User: How does this antibody Fv sit on its target, an EthD family reductase from Spongiibacter?

Target: MIKVSISYFRSDDGCFDHDYYLSTHIPMVKEVLGDVCVRCEIDKGMFGAKSEQQAEVVAAVQLYVTSVDDFNEKFSVAQKAIIRDIKNYTNIMPSMQFSEVVSL

Starting design: VH: EVQLVESGGGLVKPGGSLRLSCAASGFTVSEAFMNWVRQAPGKGLEWVGRILPKEYGGPTDYAAPVKGRFTISRDDSKNTLYLQMNSLKSEDTAVYYCTTEKVRGGTILGMAYWGQGTLVTVSS VL: QSVLTQPPSVSGAPGQRVTISCTGSSSNMRPGHSVYWYQQLPGTAPKLIIYGNTKRASGVPDRFSASKSGPSASLAITGLQAEDEADYYCQSTDISLNGGGVFGTGTKVTVL

Predicted starting complex, target first:
């Protein structure tokens, strides 16, 4: 199983609209992916290792997908629409990574 | 040093067409967040449209008054941004600025760099 | 097209404080949108003076300050000087424009 991790890192100048992300952006992404996305986890950063520390990741999504090729095929068709929506909820450029889920 | 130089403004009749150019130096246009902003004589600033970096597929978006008539493009080999203006109207009379947004630490910080502007006059 | 609402003008004597309001709507100045402020001297291009709601751009004196609260923002100039006489615009992002820019109506600051 392949996981696509998309993270937004804290910066002094960054801002993030969690309500829009959850209610509008992620549903659009899931609609684009359809059956390629088998599981979706959306995270809102709380705090670091200690509760007085700010979270390093402000927001993230974990997309569990059937394969890298399946994800890229769906994403490439809708890439422009997905990317243009980012400025509706944040000025932070996302960080994206593919991972293989090796068990637990 | 970031520099932006607009050109191609002039007098044009209603219904006509004009293409503005924005020559950039000190950065790569295809990697940048580029905007066109206009200002009618004695009036305020108005956002016209934008193009996103090439790595994002270069999507464009436009303000309602110009959508369908104006087209933003770029030529990577010339490091130049363009604004194609068709079906021009008297209300398109303005100084046109190109701008780029500053990016620091993966965060977009607003339109920090502006050209000097080029005047477009639409008059019969 | 959406605009942010600013007073048309404000004035003050040298050394005084002036404030400029900027009011948005449900489609702009959202939590994911920063407010920016631009100063435009006569006959020149706009200059970014405030970014990230509150932060001064390089070279901007600390007599300039700004804040944002919900759909409202404010620019304050203390110790008003003759060189501060200019037009001032707020700017943010608008979801009806797919994250495109939206400017305020502009405020002329006059130094008496």

Reply: All structures and binding effects here are inferred by computation, not observed. H: and L: mark the binder's heavy and light chains, each numbered sequentially; target residues have no prefix.

CDR-H3 hydrogen-bonds to the loop carrying N91 and M93. CDR-H2 and CDR-L3 meet the helical stretch from K80 to N88, where H:D61 and H:E101 form salt bridges with R84 and K87. H:R104 and L:K55 pair with acidic D13, and L:R30 with D17.

User: What do L:Y51F and L:G99Y do?

Reply: They are predicted to destabilize the complex severely, leaving no reliable pose. Originally, framework L:Y51 lies against D13, and the backbone of L:G99 in CDR-L3 hydrogen-bonds to N88. Either the lost hydroxyl or the added bulk could be responsible.

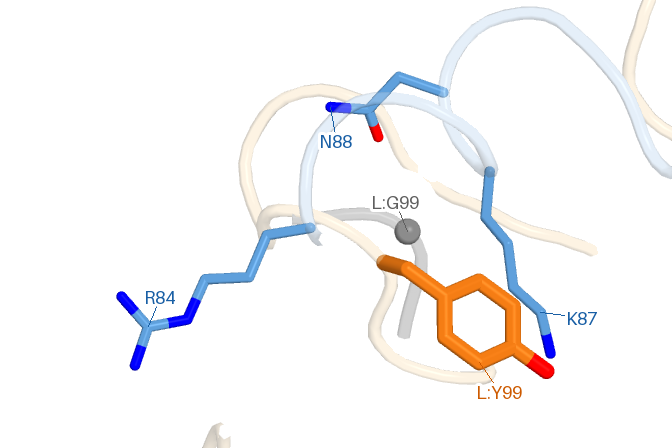
L:G99Y near R84, K87 and N88, with the old side chain gray, the new one orange and target residues blue. The close-ups each come from a single predicted structure, whose polar contacts are dashed; the text follows the consensus of the predictions, so the two can differ.

User: And L:G99Y with H:P59V?

Reply: This mutant scores below the start. Valine in CDR-H2 keeps proline's K80 contact and adds R84. Tyrosine lies against R84, D85 and N88, but glycine's hydrogen bond disappears, as do two contacts with K87. The ring may displace its neighbors.

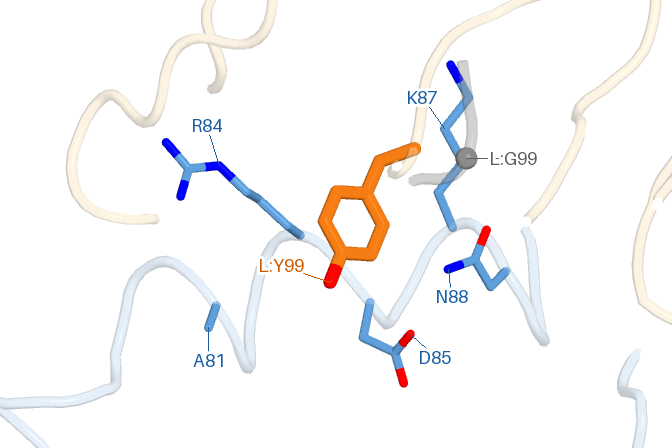
L:G99Y near R84, D85, K87 and N88.

User: What about H:Y56F and H:R104I?

Reply: The pair is predicted to be neutral. Phenylalanine covers I83 and M93 as tyrosine does, suggesting the ring matters more than the hydroxyl. Isoleucine gives up the D13 salt bridge, perhaps tolerably because L:K55 supplies another.

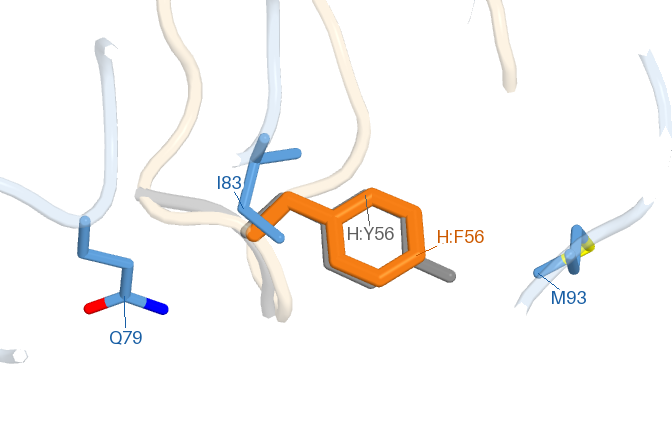
H:Y56F near Q79, I83 and M93.

User: How do H:G57E and L:G32D fare?

Reply: They make a poorer predicted binder. Glutamate touches Q79 and K80 but loses glycine's backbone hydrogen bond to K80. In CDR-L1, aspartate replaces a glycine that only grazes the target and presses against F16 and D17, where like charges probably repel.

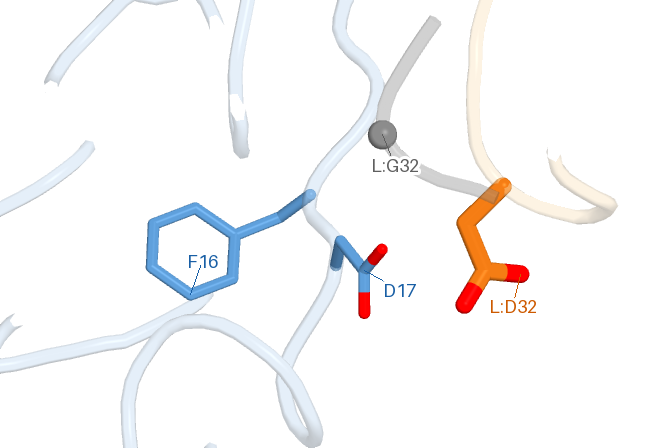
L:G32D near F16 and D17, with the old binder laid onto the new pose.

User: And H:V103R with L:R30W?

Reply: The prediction is strongly deleterious, with no dependable pose. Tryptophan cannot replace the salt bridge from L:R30 to D17, and arginine adds length and charge where H:V103 brushes hydrophobic M93. Either could matter.

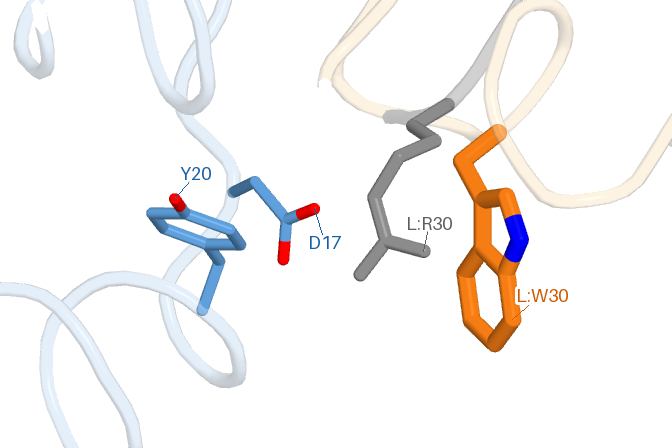
L:R30W near D17 and Y20, with the mutant laid onto the earlier design's pose.

User: What happens with L:I95T and L:G99A?

Reply: The mutant scores far below the start, and its placement is uncertain. L:I95 in CDR-L3 normally rests on Y20 and N88, and threonine offers less hydrophobic surface. Even alanine may crowd the spot where L:G99 meets N88.

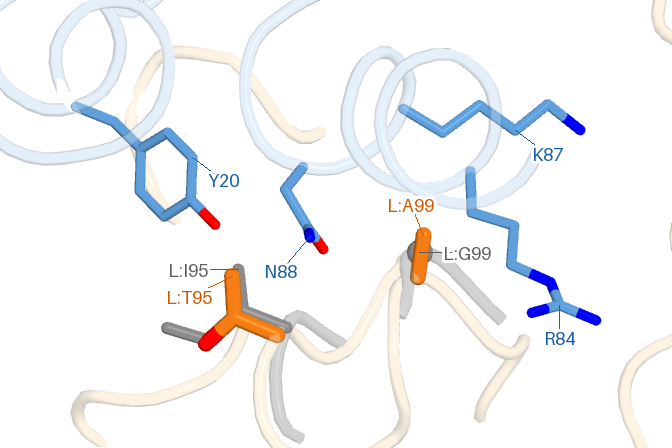
L:G99A and L:I95T near Y20, R84, K87 and N88.

User: How about H:L52S and L:I95Q?

Reply: They are predicted to be deleterious. Glutamine keeps both of isoleucine's contacts and adds a hydrogen bond to the N88 backbone, while serine in CDR-H2 loses leucine's light touch on I83 and R84. These contacts don't clearly explain the decline.

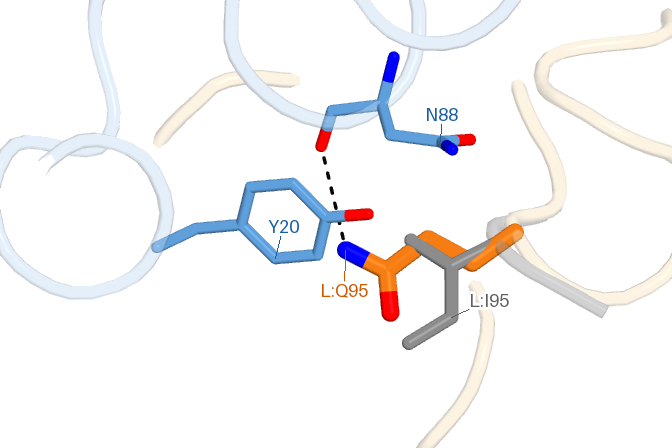
L:I95Q near Y20 and N88.

User: What do L:K55R and L:N98L change?

Reply: The mutant scores about level with the start. Arginine in CDR-L2 forms salt bridges with both D12 and D13 but drops lysine's hydrogen bond to the D12 backbone. Leucine loosens asparagine's contact with R84. Gains and losses may cancel.

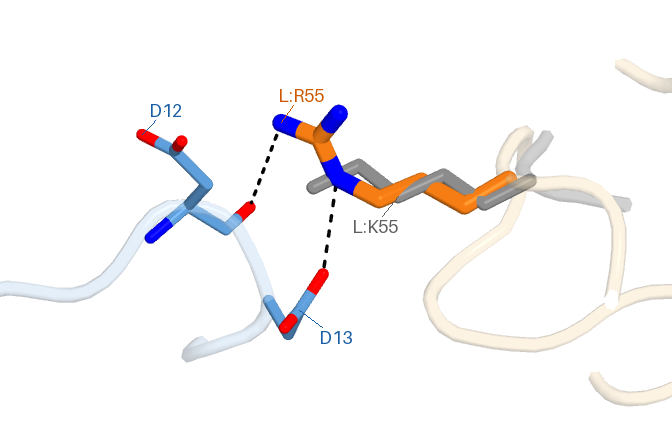
L:K55R near D12 and D13.

User: And H:Y56D with H:P59M?

Reply: This is a much poorer predicted binder. Methionine extends proline's K80 contact to I83 and R84, but aspartate only skims I83 and leaves M93. Putting a small charged group in place of a ring on this hydrophobic patch is the likely cost.

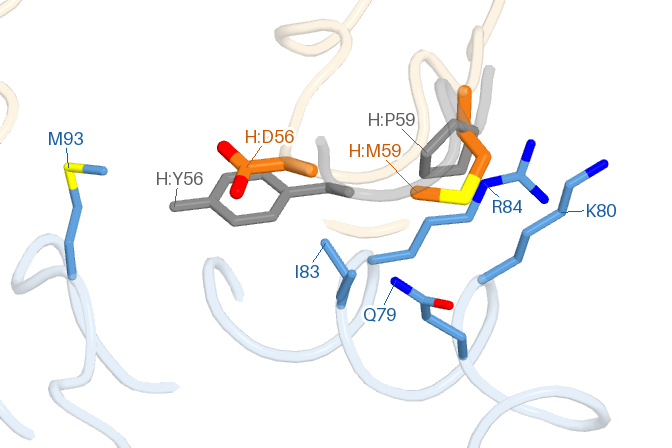
H:P59M and H:Y56D near K80, I83, R84 and M93.

User: What about H:L109I and L:T93Q?

Reply: They are predicted to be beneficial, and this mutant becomes the best design so far, carrying both forward. The contacts hardly explain why: isoleucine in CDR-H3 still rests on D13, and glutamine in CDR-L3 still only grazes K87. Elsewhere, H:V103 settles onto M93, while L:I95 leaves Y20.

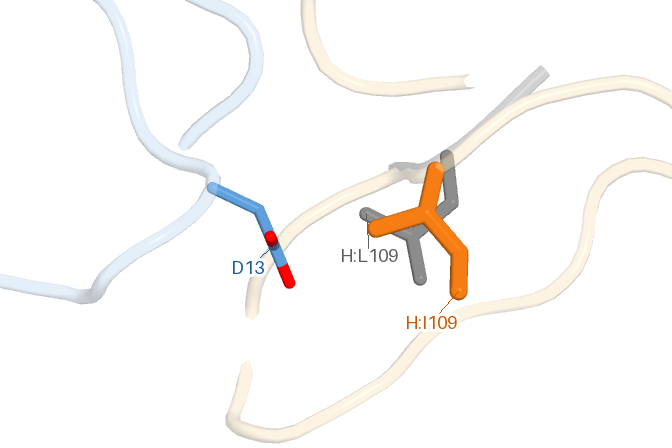
H:L109I near D13.

User: What follows from adding H:G57D and H:P59Q?

Reply: The mutant scores below the best design so far. Glutamine adds hydrogen bonds to R84 and the K80 backbone, while aspartate, like glycine here, makes only glancing contact. H:F33 leaves K87 and H:V103 leaves M93, which may outweigh the new bonds.

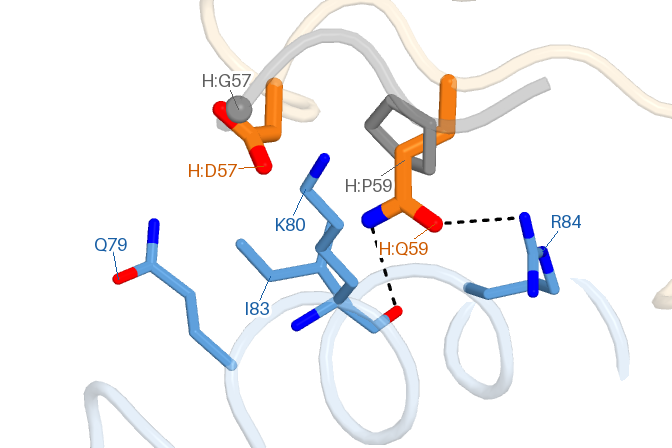
H:P59Q and H:G57D near Q79, K80, I83 and R84.

User: And H:R50K with L:N53T?

Reply: They are predicted to destabilize the complex greatly. Lysine in CDR-H2 keeps a positive charge beside K87, and neither residue at L:53 in CDR-L2 steadily touches the target. L:H33 loses its hydrogen bond to K87 and L:N98 leaves R84, but the size of the drop is unexplained.

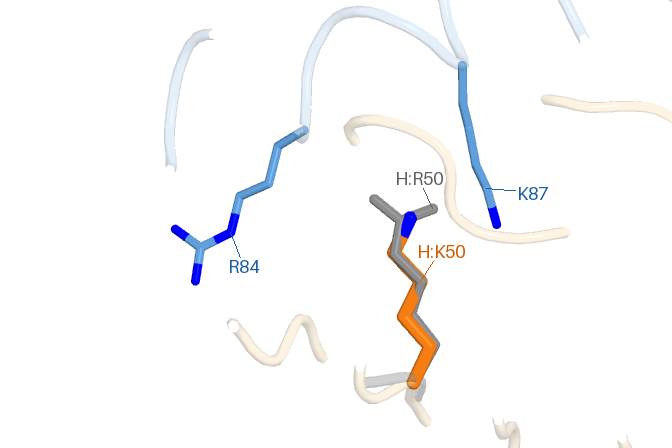
H:R50K near R84 and K87.

User: How do H:L52Y and H:G106R fare?

Reply: They give a better predicted binder, now the best design so far, and both are kept. Tyrosine lies against I83, R84 and K87, which leucine only brushes. Arginine in CDR-H3 preserves glycine's backbone hydrogen bond with M93, extends along M93, P94 and S95, and bonds to the P94 backbone. Both seem to fill unused space, though their separate shares are unknown.

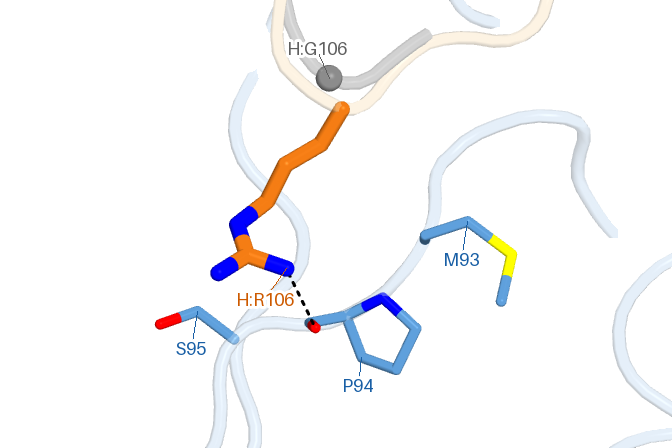
H:G106R near M93, P94 and S95.

User: What about H:R104W and L:G99V?

Reply: The mutant scores far below the best design so far. Tryptophan loses the D13 salt bridge and finds no lasting contact, while valine touches N88 without glycine's hydrogen bond. Since an earlier mutant tolerates losing H:R104, suspicion falls on valine or on tryptophan's bulk.

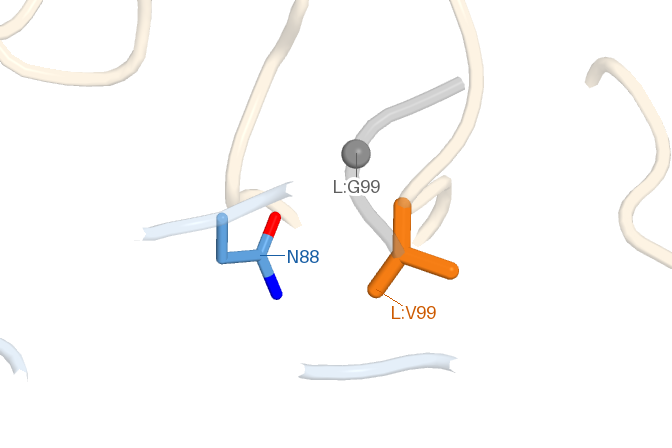
L:G99V near N88, with the old binder laid onto the new pose.

User: And L:Y36H with L:I95P?

Reply: They are predicted to be highly deleterious. Histidine in CDR-L1 loses tyrosine's faint contact with N91. Proline largely withdraws from N88, where isoleucine rests, and its rigid backbone may reshape CDR-L3.

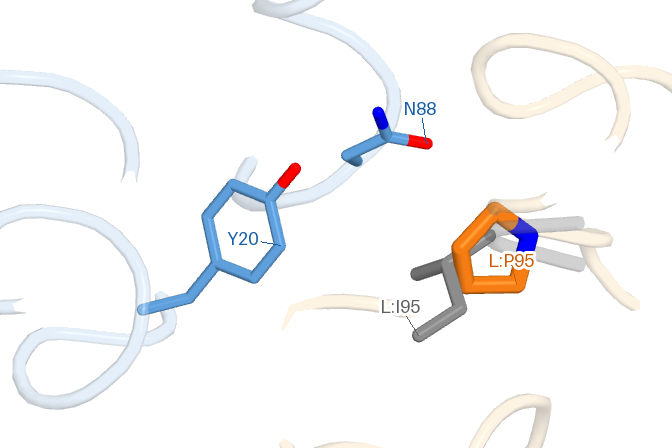
L:I95P near Y20 and N88.

User: What do H:G57Q and L:H33Y do?

Reply: The result is a far poorer predicted binder. Glutamine firms up glycine's slight contact with Q79. Tyrosine in CDR-L1 bonds to and rests on N88, but loses histidine's hydrogen bonds to the K87 and N88 backbone, perhaps because it is too large to fit there.

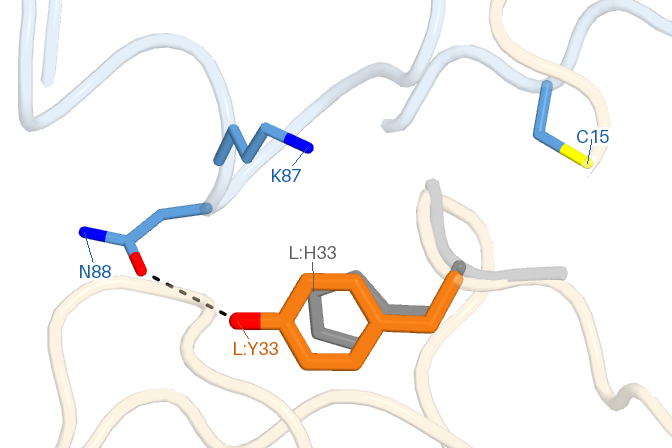
L:H33Y near C15, K87 and N88.

User: Which design is best overall?

Reply: The one carrying H:L52Y, H:G106R, H:L109I and L:T93Q. It is a far better predicted binder than the start, with a confidently modelled interface.

Final design: VH: EVQLVESGGGLVKPGGSLRLSCAASGFTVSEAFMNWVRQAPGKGLEWVGRIYPKEYGGPTDYAAPVKGRFTISRDDSKNTLYLQMNSLKSEDTAVYYCTTEKVRGRTIIGMAYWGQGTLVTVSS VL: QSVLTQPPSVSGAPGQRVTISCTGSSSNMRPGHSVYWYQQLPGTAPKLIIYGNTKRASGVPDRFSASKSGPSASLAITGLQAEDEADYYCQSQDISLNGGGVFGTGTKVTVL

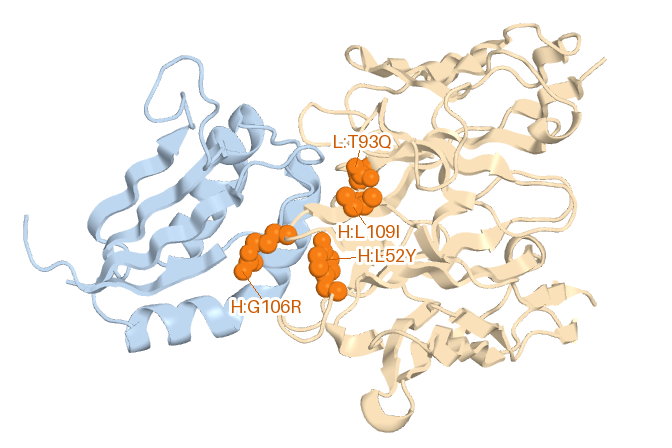
The final complex, with the target pale blue, the binder pale orange and side chains that differ from the start as orange spheres.

User: What does this target want from a binder?

Reply: The predictions favor aromatic rings at H:52 and H:56 over the surface formed by I83, R84, K87 and M93, with H:F33 alongside. They favor CDR-H3 backbone bonds to N91 and M93, and arginine at H:106 reaching P94 and S95. Complementary charges surround these: H:D61 and H:E101 face R84 and K87, L:R30 faces D17, and lysine or arginine at L:55 faces D13. The salt bridge from H:R104 appears dispensable.

Around N88, they favor keeping L:H33, L:I95 and L:G99. Every mutant replacing one of these or H:G57 scores lower, as do those placing aspartate beside D17 or on the I83 and M93 patch. Because mutations come in pairs, each preference for a single position remains an inference.